# An antibody Fv against a Polyporaceae GSKIP domain-containing protein

The target was a GSKIP domain-containing protein from Polyporaceae: MSSPAYQQSEPSSFTREELERALIENSYGISSFELMSSSPLKATARVVLLEGEPIIISLTSRGPSEPPVDPDLDSETVFETLEQLLQTVSPQYESAKRNALLAKLEALASDST

The starting heavy (HC) and light (LC) chains, each numbered sequentially, were: VH: EVQLQQSGAELVKAGASVKLSCPASGLKHNYYSMHWVKQRPEQGLEWIGRIKMSNGETKFDPKFQGKATITADTSSNTAYLQLSSLTSEDTAVYYCARDSNGQLMYWGQGTTLTVSS VL: DIQMTQSSSSFSVSLGDRVTITCKATEDIDGDLAWYQQKPGSAPRLLISGADFLETGVPSRFSGSGSGKDYTLSITSLQTEDVATYYCQQHESSLLTFGGGTKLEIK

Predicted structure:
């Protein structure tokens, strides 16, 4: 019988949980995602955009980013939110977001009748 | 689908310059870098540099500073590599590649450059 | 500059072999490592991103692992189409660098 105190699995890092949560909340605006290995300070995911393009994004303490090629230069191009990143790289994102909102509003309206 | 259709083979005299092109198709945005990679015959891959398509910023491996210039035409989604003062050491295949998060996801077919004396 | 070293430039292999290719960085690269396969006459192909994430369409006999400075690419049950040259590449630095390559050759 193993001791629970010895092998307490830590939950995924805060950045990993935050990235996963943001991706789930934006699932209407992407085709799919898969979390990748993470470090304590950086979470990474492979995301397939609605356009079919796969991208690799990362979340650090400074926000989600799509092309973190140069840390010194990326400080100018880091997005503050996953939504902002998706708006920039995925032309279909805004219409998907609008359609999801409309469907939610229509569901509420039919419940009231 | 993303495609990088590089320009055709070049035969150029030593001392001259050449400009290689990498038009990209199937892209919906410019938030990526286009990279250039050199491979001499029977040798490994050497990273030359990249250009951010969104703002034109470049970065180079120090050994190619002064040899290579990278530019882009964002209206046609085309990146260019210019090589100056060509020598036999510049005889190689040159690849362009589009990254995602520093990983080179899409590669052109390569352009063979032959430098003659 | 972060330098990448692949200690073997070539391996003689047989079909069905387990093959392990190593890559060592001069600095900790925090898993910011990609693996590429290149067959003669063709451009490189991204196999593995983030040290261990298998790209779409890559056979499951490929795997990657490692951390810090030390990384490996493994091929279980080598197939004919796996005979190629394999390169690692770090992207921890804005100055990307490749390993020297490891060529697999059939005995």
């Amino acid at each position: 019988m193993s001791s629970p105190a010895y092998q307490q699995s830590e939950p995924s890092s805060f950045t990993r949980e935050e990235l996963e949560r943001a991706l789930i909340e934006n699932s209407y605006g992407i085709s799919s995602f898969e979390l990748m290995s993470s470090s304590p300070l950086k979470a990474t995911a492979r995301v397939v955009l609605l356009e079919g393009e796969p991208i690799i994004i990362s979340l650090t303490s400074r926000g989600p980013s799509e092309p973190p090629v140069d840390p010194d230069l990326d400080s100018e191009t880091v997005f503050e939110t996953l939504e902002q990143l998706l708006q920039t790289v995925s032309p279909q994102y805004e219409s998907a977001k609008r359609n999801a909102l409309l469907a939610k509003l229509e569901a509420l309206a039919s419940d009231s009748t | 689908e993303v495609q990088l259709q590089q320009s055709g083979a070049e035969l150029v005299k030593a001392g001259a310059s050449v400009k290689l092109s990498c038009p990209a198709s199937g892209l919906k945005h410019n938030y990526y870098s286009m990279h250039w990679v050199k491979q001499r015959p029977e040798q490994g891959l050497e990273w030359i540099g990249r250009i951010k398509m969104s703002n034109g910023e470049t970065k180079f491996d120090p050994k190619f500073q002064g040899k290579a210039t990278i530019t882009a035409d964002t209206s046609s989604n085309t990146a260019y590599l210019q090589l100056s003062s060509l020598t036999s050491e510049d005889t190689a295949v040159y690849y362009c590649a589009r990254d995602s998060n520093g990983q080179l996801m899409y590669w052109g077919q390569g352009t063979t450059l032959t430098v003659s004396s | 500059d972060i330098q990448m070293t692949q200690s073997s430039s070539s391996f003689s292999v047989s079909l069905g072999d387990r093959v392990t290719i190593t890559c060592k960085a001069t600095e900790d690269i925090d898993g910011d490592l990609a693996w590429y396969q290149q067959k003669p006459g063709s451009a490189p192909r991204l196999l593995i991103s983030g040290a261990d994430f298998l790209e779409t369409g890559v056979p499951s006999r490929f795997s990657g692992s490692g951390s810090g400075k030390d990384y490996t690419l493994s091929i279980t049950s080598l197939q004919t189409e796996d005979v190629a040259t394999y390169y690692c590449q770090q992207h921890e630095s804005s100055l990307l660098t490749f390993g020297g390559g490891t060529k697999l050759e059939i005995k």

All structures and effects described here came from computation, not from experimental measurement.

## The heavy-chain loops and the light-chain rim

The first variant combined HC S33Y and HC D99Y, in CDR-H1 and CDR-H3, where both original residues only grazed target V69. It was far inferior to the starting design by the score. No reliable pose emerged, perhaps because there was too little room for two added rings.

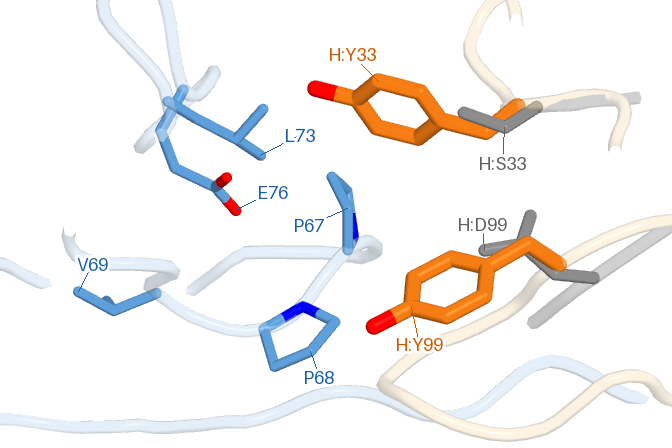
HC S33Y and D99Y near target V69, L73 and E76, with old side chains gray, new ones orange and target residues blue. Here and below, any dashes link polar atoms that lie close in one sampled model; the text counts only contacts that most of the models share.

Next, HC Y31K replaced a tyrosine lying against target F79 and T88, while LC E92D shortened a CDR-L3 residue with no steady contact. The pair was predicted to weaken binding greatly. The complex could not be modelled confidently; lysine may have been a poor substitute for a ring on that partly hydrophobic surface.

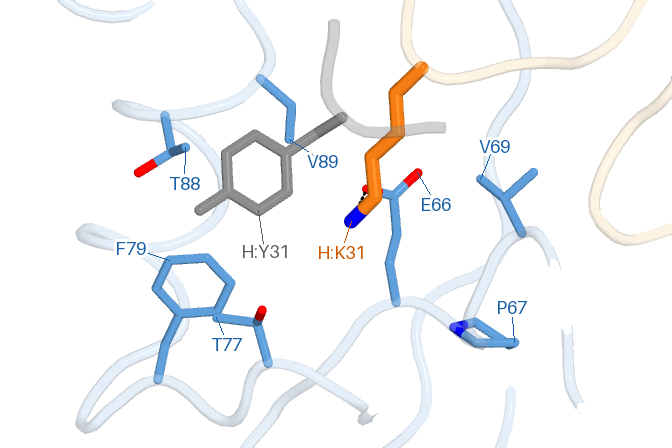
HC Y31K with target F79, T88 and V89.

LC D32Y removed a CDR-L1 salt bridge to target K42, and LC S94T altered a CDR-L3 serine without a regular partner. This variant was a poorer predicted binder. In a shifted pose, LC Y32 hydrogen-bonded to target S39 and leaned on K42, while LC T94 met target E76. These contacts apparently did not repay the lost charge pair.

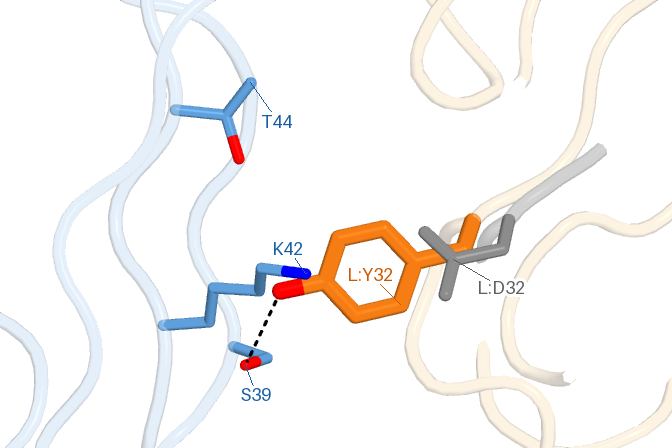
LC D32Y beside target S39, K42 and T44.

HC Y31F took the hydroxyl off the ring touching target F79 and T88, and HC S100P replaced a CDR-H3 serine hydrogen-bonded to the backbone of target I56. The result was inferior by the score, with no dependable pose. Either lost hydroxyl, or proline's backbone constraint, could have been responsible.

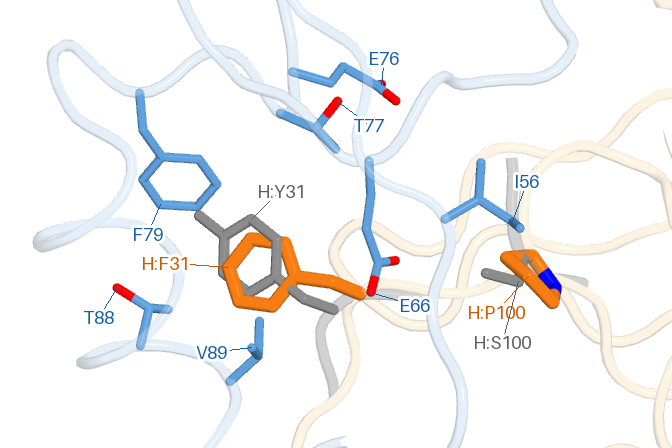
HC Y31F and S100P with target I56, F79 and T88.

LC G31Y and LC S94P changed CDR-L1 and CDR-L3 positions that had no lasting target contact. Together they were predicted to strengthen binding, and this variant became the baseline. The pose shifted, with LC Y31 resting on target loop residues S37 and S38 and LC P94 on target D74. Both probably added useful contact surface, though their contributions could not be separated.

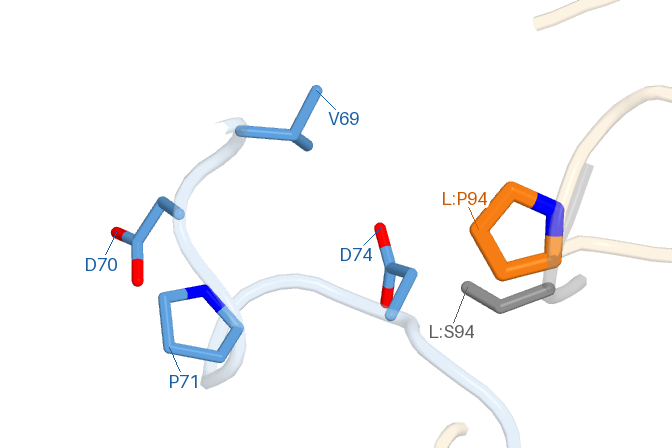
LC S94P near target V69, D70, P71 and D74.

## CDR-L2 and the target's strands

LC E55L removed the CDR-L2 salt bridge to target R46, while LC P94S restored serine where proline had touched target D74. By the score, this was far inferior to the baseline. The Fv sat differently, with LC L55 just reaching target P54 and LC S94 hydrogen-bonding to target D70. The salt bridge may have helped fix the orientation.

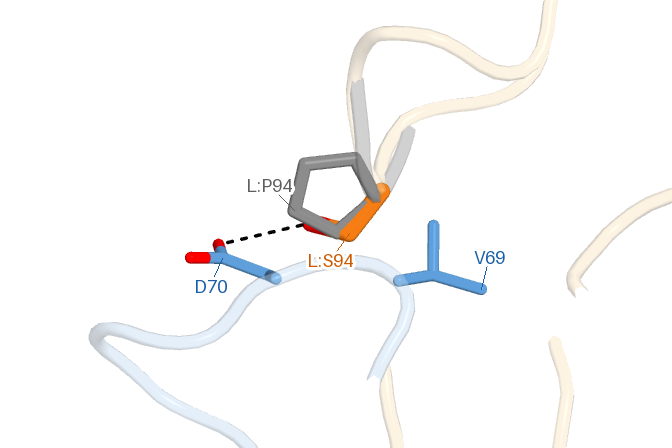
LC P94S near target V69 and D70, with the old binder laid onto the new pose.

LC E55V removed the same bridge, this time alongside LC T56Q, at a threonine that brushed target R46. A much poorer predicted binder resulted. The pose changed again: LC V55 skimmed target G52 and P54, and LC Q56 lay against G52. Sharing the loss of LC E55 with the preceding variant, it strengthened the case for that charge.

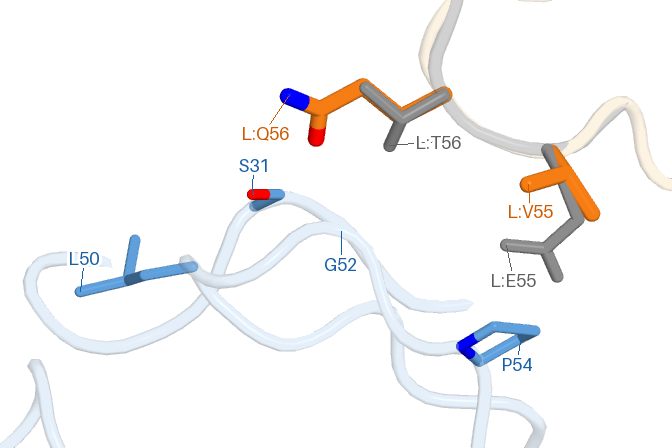
LC E55V and T56Q near target G52 and P54, with the old binder laid onto the new pose.

HC S100K replaced the serine bonded to the target I56 backbone, and LC S49K a framework serine lightly touching target M36 and I56. Predicted binding weakened sharply, and no convincing pose was found. Two long, charged side chains probably fitted badly beside these hydrophobic residues.

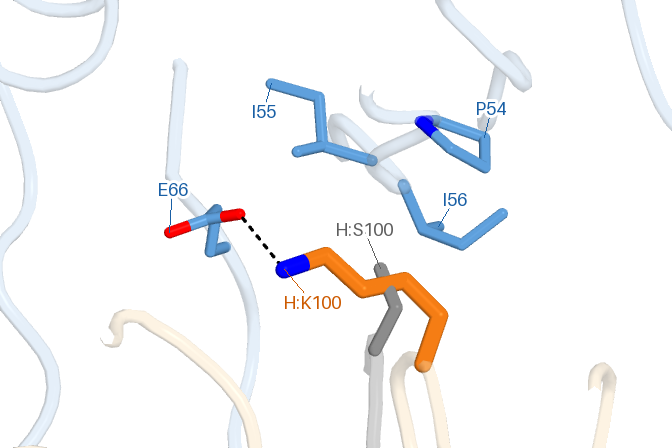
HC S100K with target P54, I55, I56 and E66.

## Aromatic contacts and their neighbours

HC Y31T and LC Y31H replaced two tyrosines, the first covering target T77, F79, T88 and V89, the second target S37 and S38. The variant was inferior by the score. Both smaller residues made only glancing contact, suggesting that the tyrosines' reach mattered.

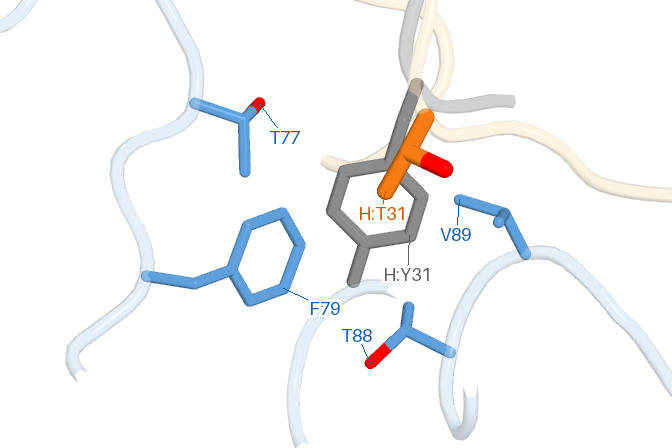
HC Y31T with target T77, F79, T88 and V89.

HC N101Q lengthened a CDR-H3 residue resting on target I56, while LC Y31T removed the ring from target S37 and S38. This combination was predicted to weaken binding. HC Q101 kept its contact, and HC S100 and Y106 gained packing on target I56 and P54, respectively. LC T31, however, hardly reached target S37, which was the likelier cost.

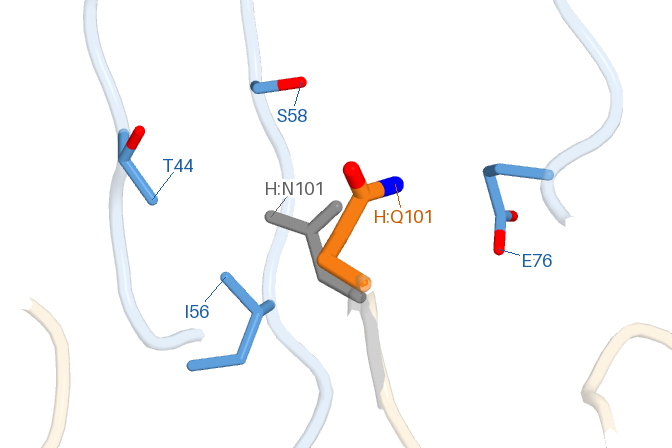
HC N101Q near target T44, I56 and S58.

HC D99L changed a residue with no steady contact in the baseline, and LC D52S a CDR-L2 aspartate hydrogen-bonded to target S37. The variant was a far poorer predicted binder and lacked a trustworthy pose. Losing that bond may have hurt, or HC D99 may have supported its own loop's shape.

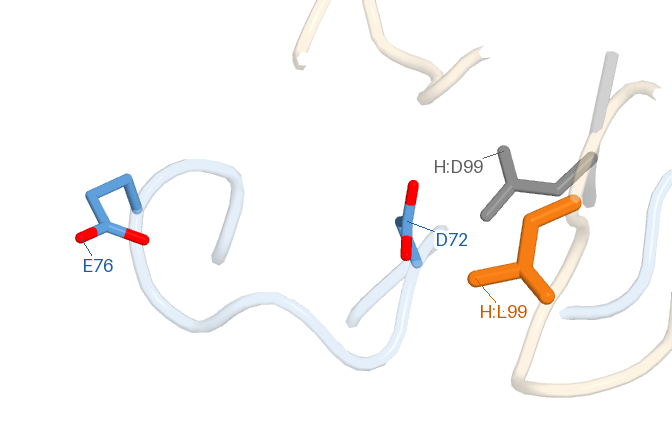
HC D99L with target D72 and E76.

LC F53I replaced a ring spanning target E34, M36 and R46, while LC E55F exchanged the neighbouring salt bridge for a ring. The pair proved markedly inferior by the score. LC I53 retained target E34 and M36, LC F55 met target P54, and HC S100 gained packing on target I56. Neither replacement engaged target R46, a plausible explanation for the decline.

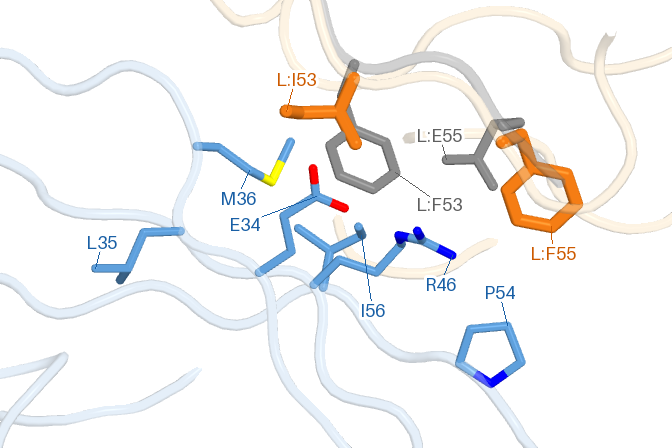
LC F53I and E55F with target E34, M36, R46 and P54.

HC Y31Q and LC Y31R put flexible polar side chains where tyrosines had covered the target's F79/T88 patch and S37/S38 loop. They were predicted to weaken binding substantially. HC Q31 kept only target T88 and V89, and LC R31 scarcely touched target S37. As the pose shifted, HC H29 lost its hydrogen bond to target E53. New contacts, including a salt bridge from HC R50 to target D70, apparently could not offset these losses.

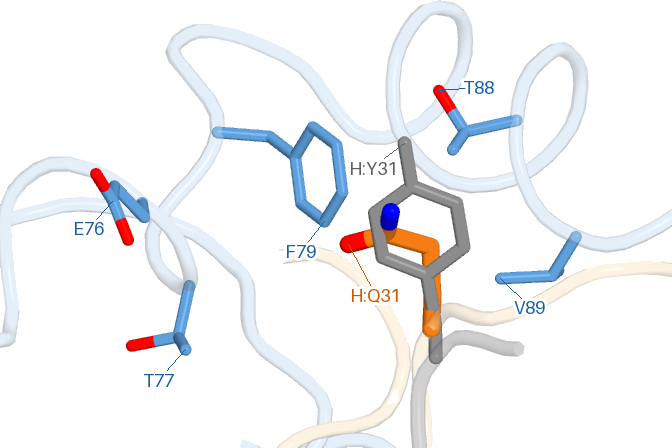
HC Y31Q with target T77, F79, T88 and V89.

## CDR-H3 against the I56 strand

HC E57P replaced a CDR-H2 glutamate with no steady partner, and HC S100T added a methyl group to the serine bonded to the target I56 backbone. This variant was superior by the score and became the baseline. HC T100 preserved the hydrogen bond and also packed against target I55 and I56, a likely benefit. HC P57 made no consistent contact, although removing an acid that had started near target E76 may have helped.

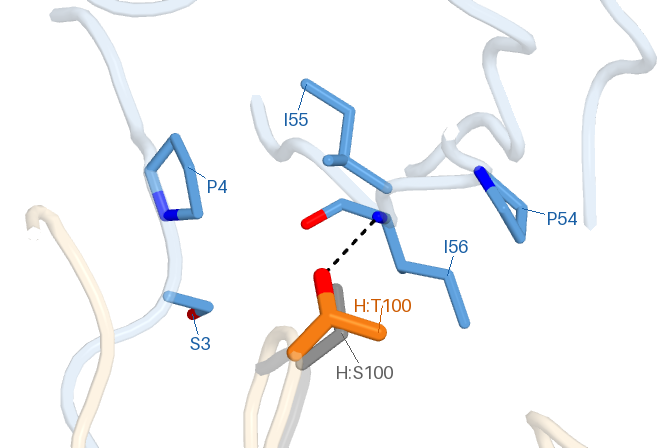
HC S100T beside target P54, I55 and I56.

HC N101S shortened the residue resting on target I56, while LC D30Y replaced a CDR-L1 aspartate hydrogen-bonded to the side chain and backbone of target S39. The pair gave a better predicted binder and was kept. In a shifted pose, HC S101 hydrogen-bonded to the target I56 backbone and to E66, and nestled against both residues and P67. HC R50 gained a salt bridge to target D70, while HC H29 lost its hydrogen bond to target E53. LC Y30 only brushed target S39, so the serine seemed the likelier contributor, though it was never tested alone.

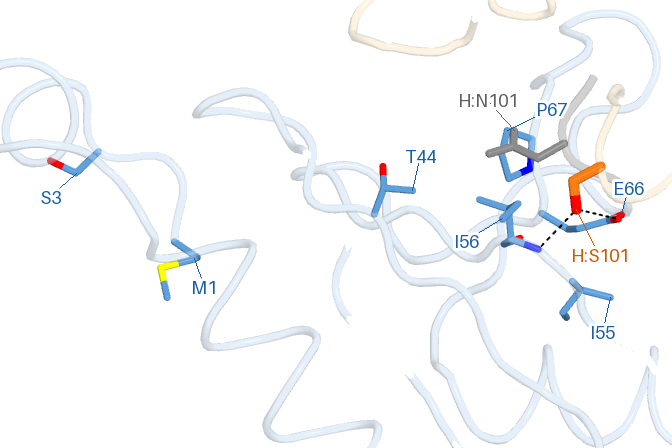
HC N101S with target I56, E66 and P67.

## What the target wants from a binder

That variant was the best overall, a far better predicted binder than the start, with a confidently modelled interface. It carried HC E57P, S100T and N101S, plus LC D30Y, G31Y and S94P: VH: EVQLQQSGAELVKAGASVKLSCPASGLKHNYYSMHWVKQRPEQGLEWIGRIKMSNGPTKFDPKFQGKATITADTSSNTAYLQLSSLTSEDTAVYYCARDTSGQLMYWGQGTTLTVSS VL: DIQMTQSSSSFSVSLGDRVTITCKATEDIYYDLAWYQQKPGSAPRLLISGADFLETGVPSRFSGSGSGKDYTLSITSLQTEDVATYYCQQHESPLLTFGGGTKLEIK

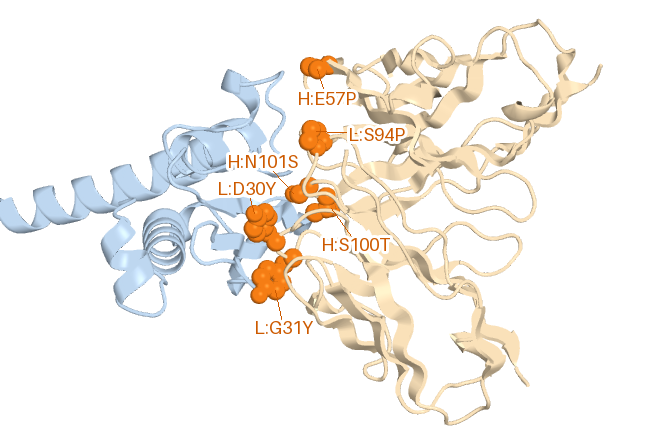
The whole final complex, with the target pale blue, the binder pale orange and side chains differing from the start as orange spheres.

Replacements always came in pairs, so individual preferences remained inferences. The predictions favored small hydroxyl-bearing residues along the target's I56 strand: threonine at HC 100 to pack on P54 and I55, and serine at HC 101 to bond with I56 and E66. They favored tyrosine at HC 31 against target T88 and V89, tyrosine at LC 31 over target S37 and S38, and phenylalanine at LC 53 across target E34, M36 and R46. Prolines at HC 57 and LC 94 ended up against target L73 and D70, respectively.

Complementary charges surrounded these contacts. LC E55 paired with target R46, LC D32 and E92 with target K42, HC R98 with target E53, and HC R50 and K59 with the target's acidic D70 loop. LC D52 added a hydrogen bond to target S37.

The predictions argued against trading LC E55 or D32 for hydrophobic or aromatic residues, replacing the tyrosine at position 31 of either chain, introducing bulky hydrophobic groups at HC 99, and putting lysine or proline at HC 100.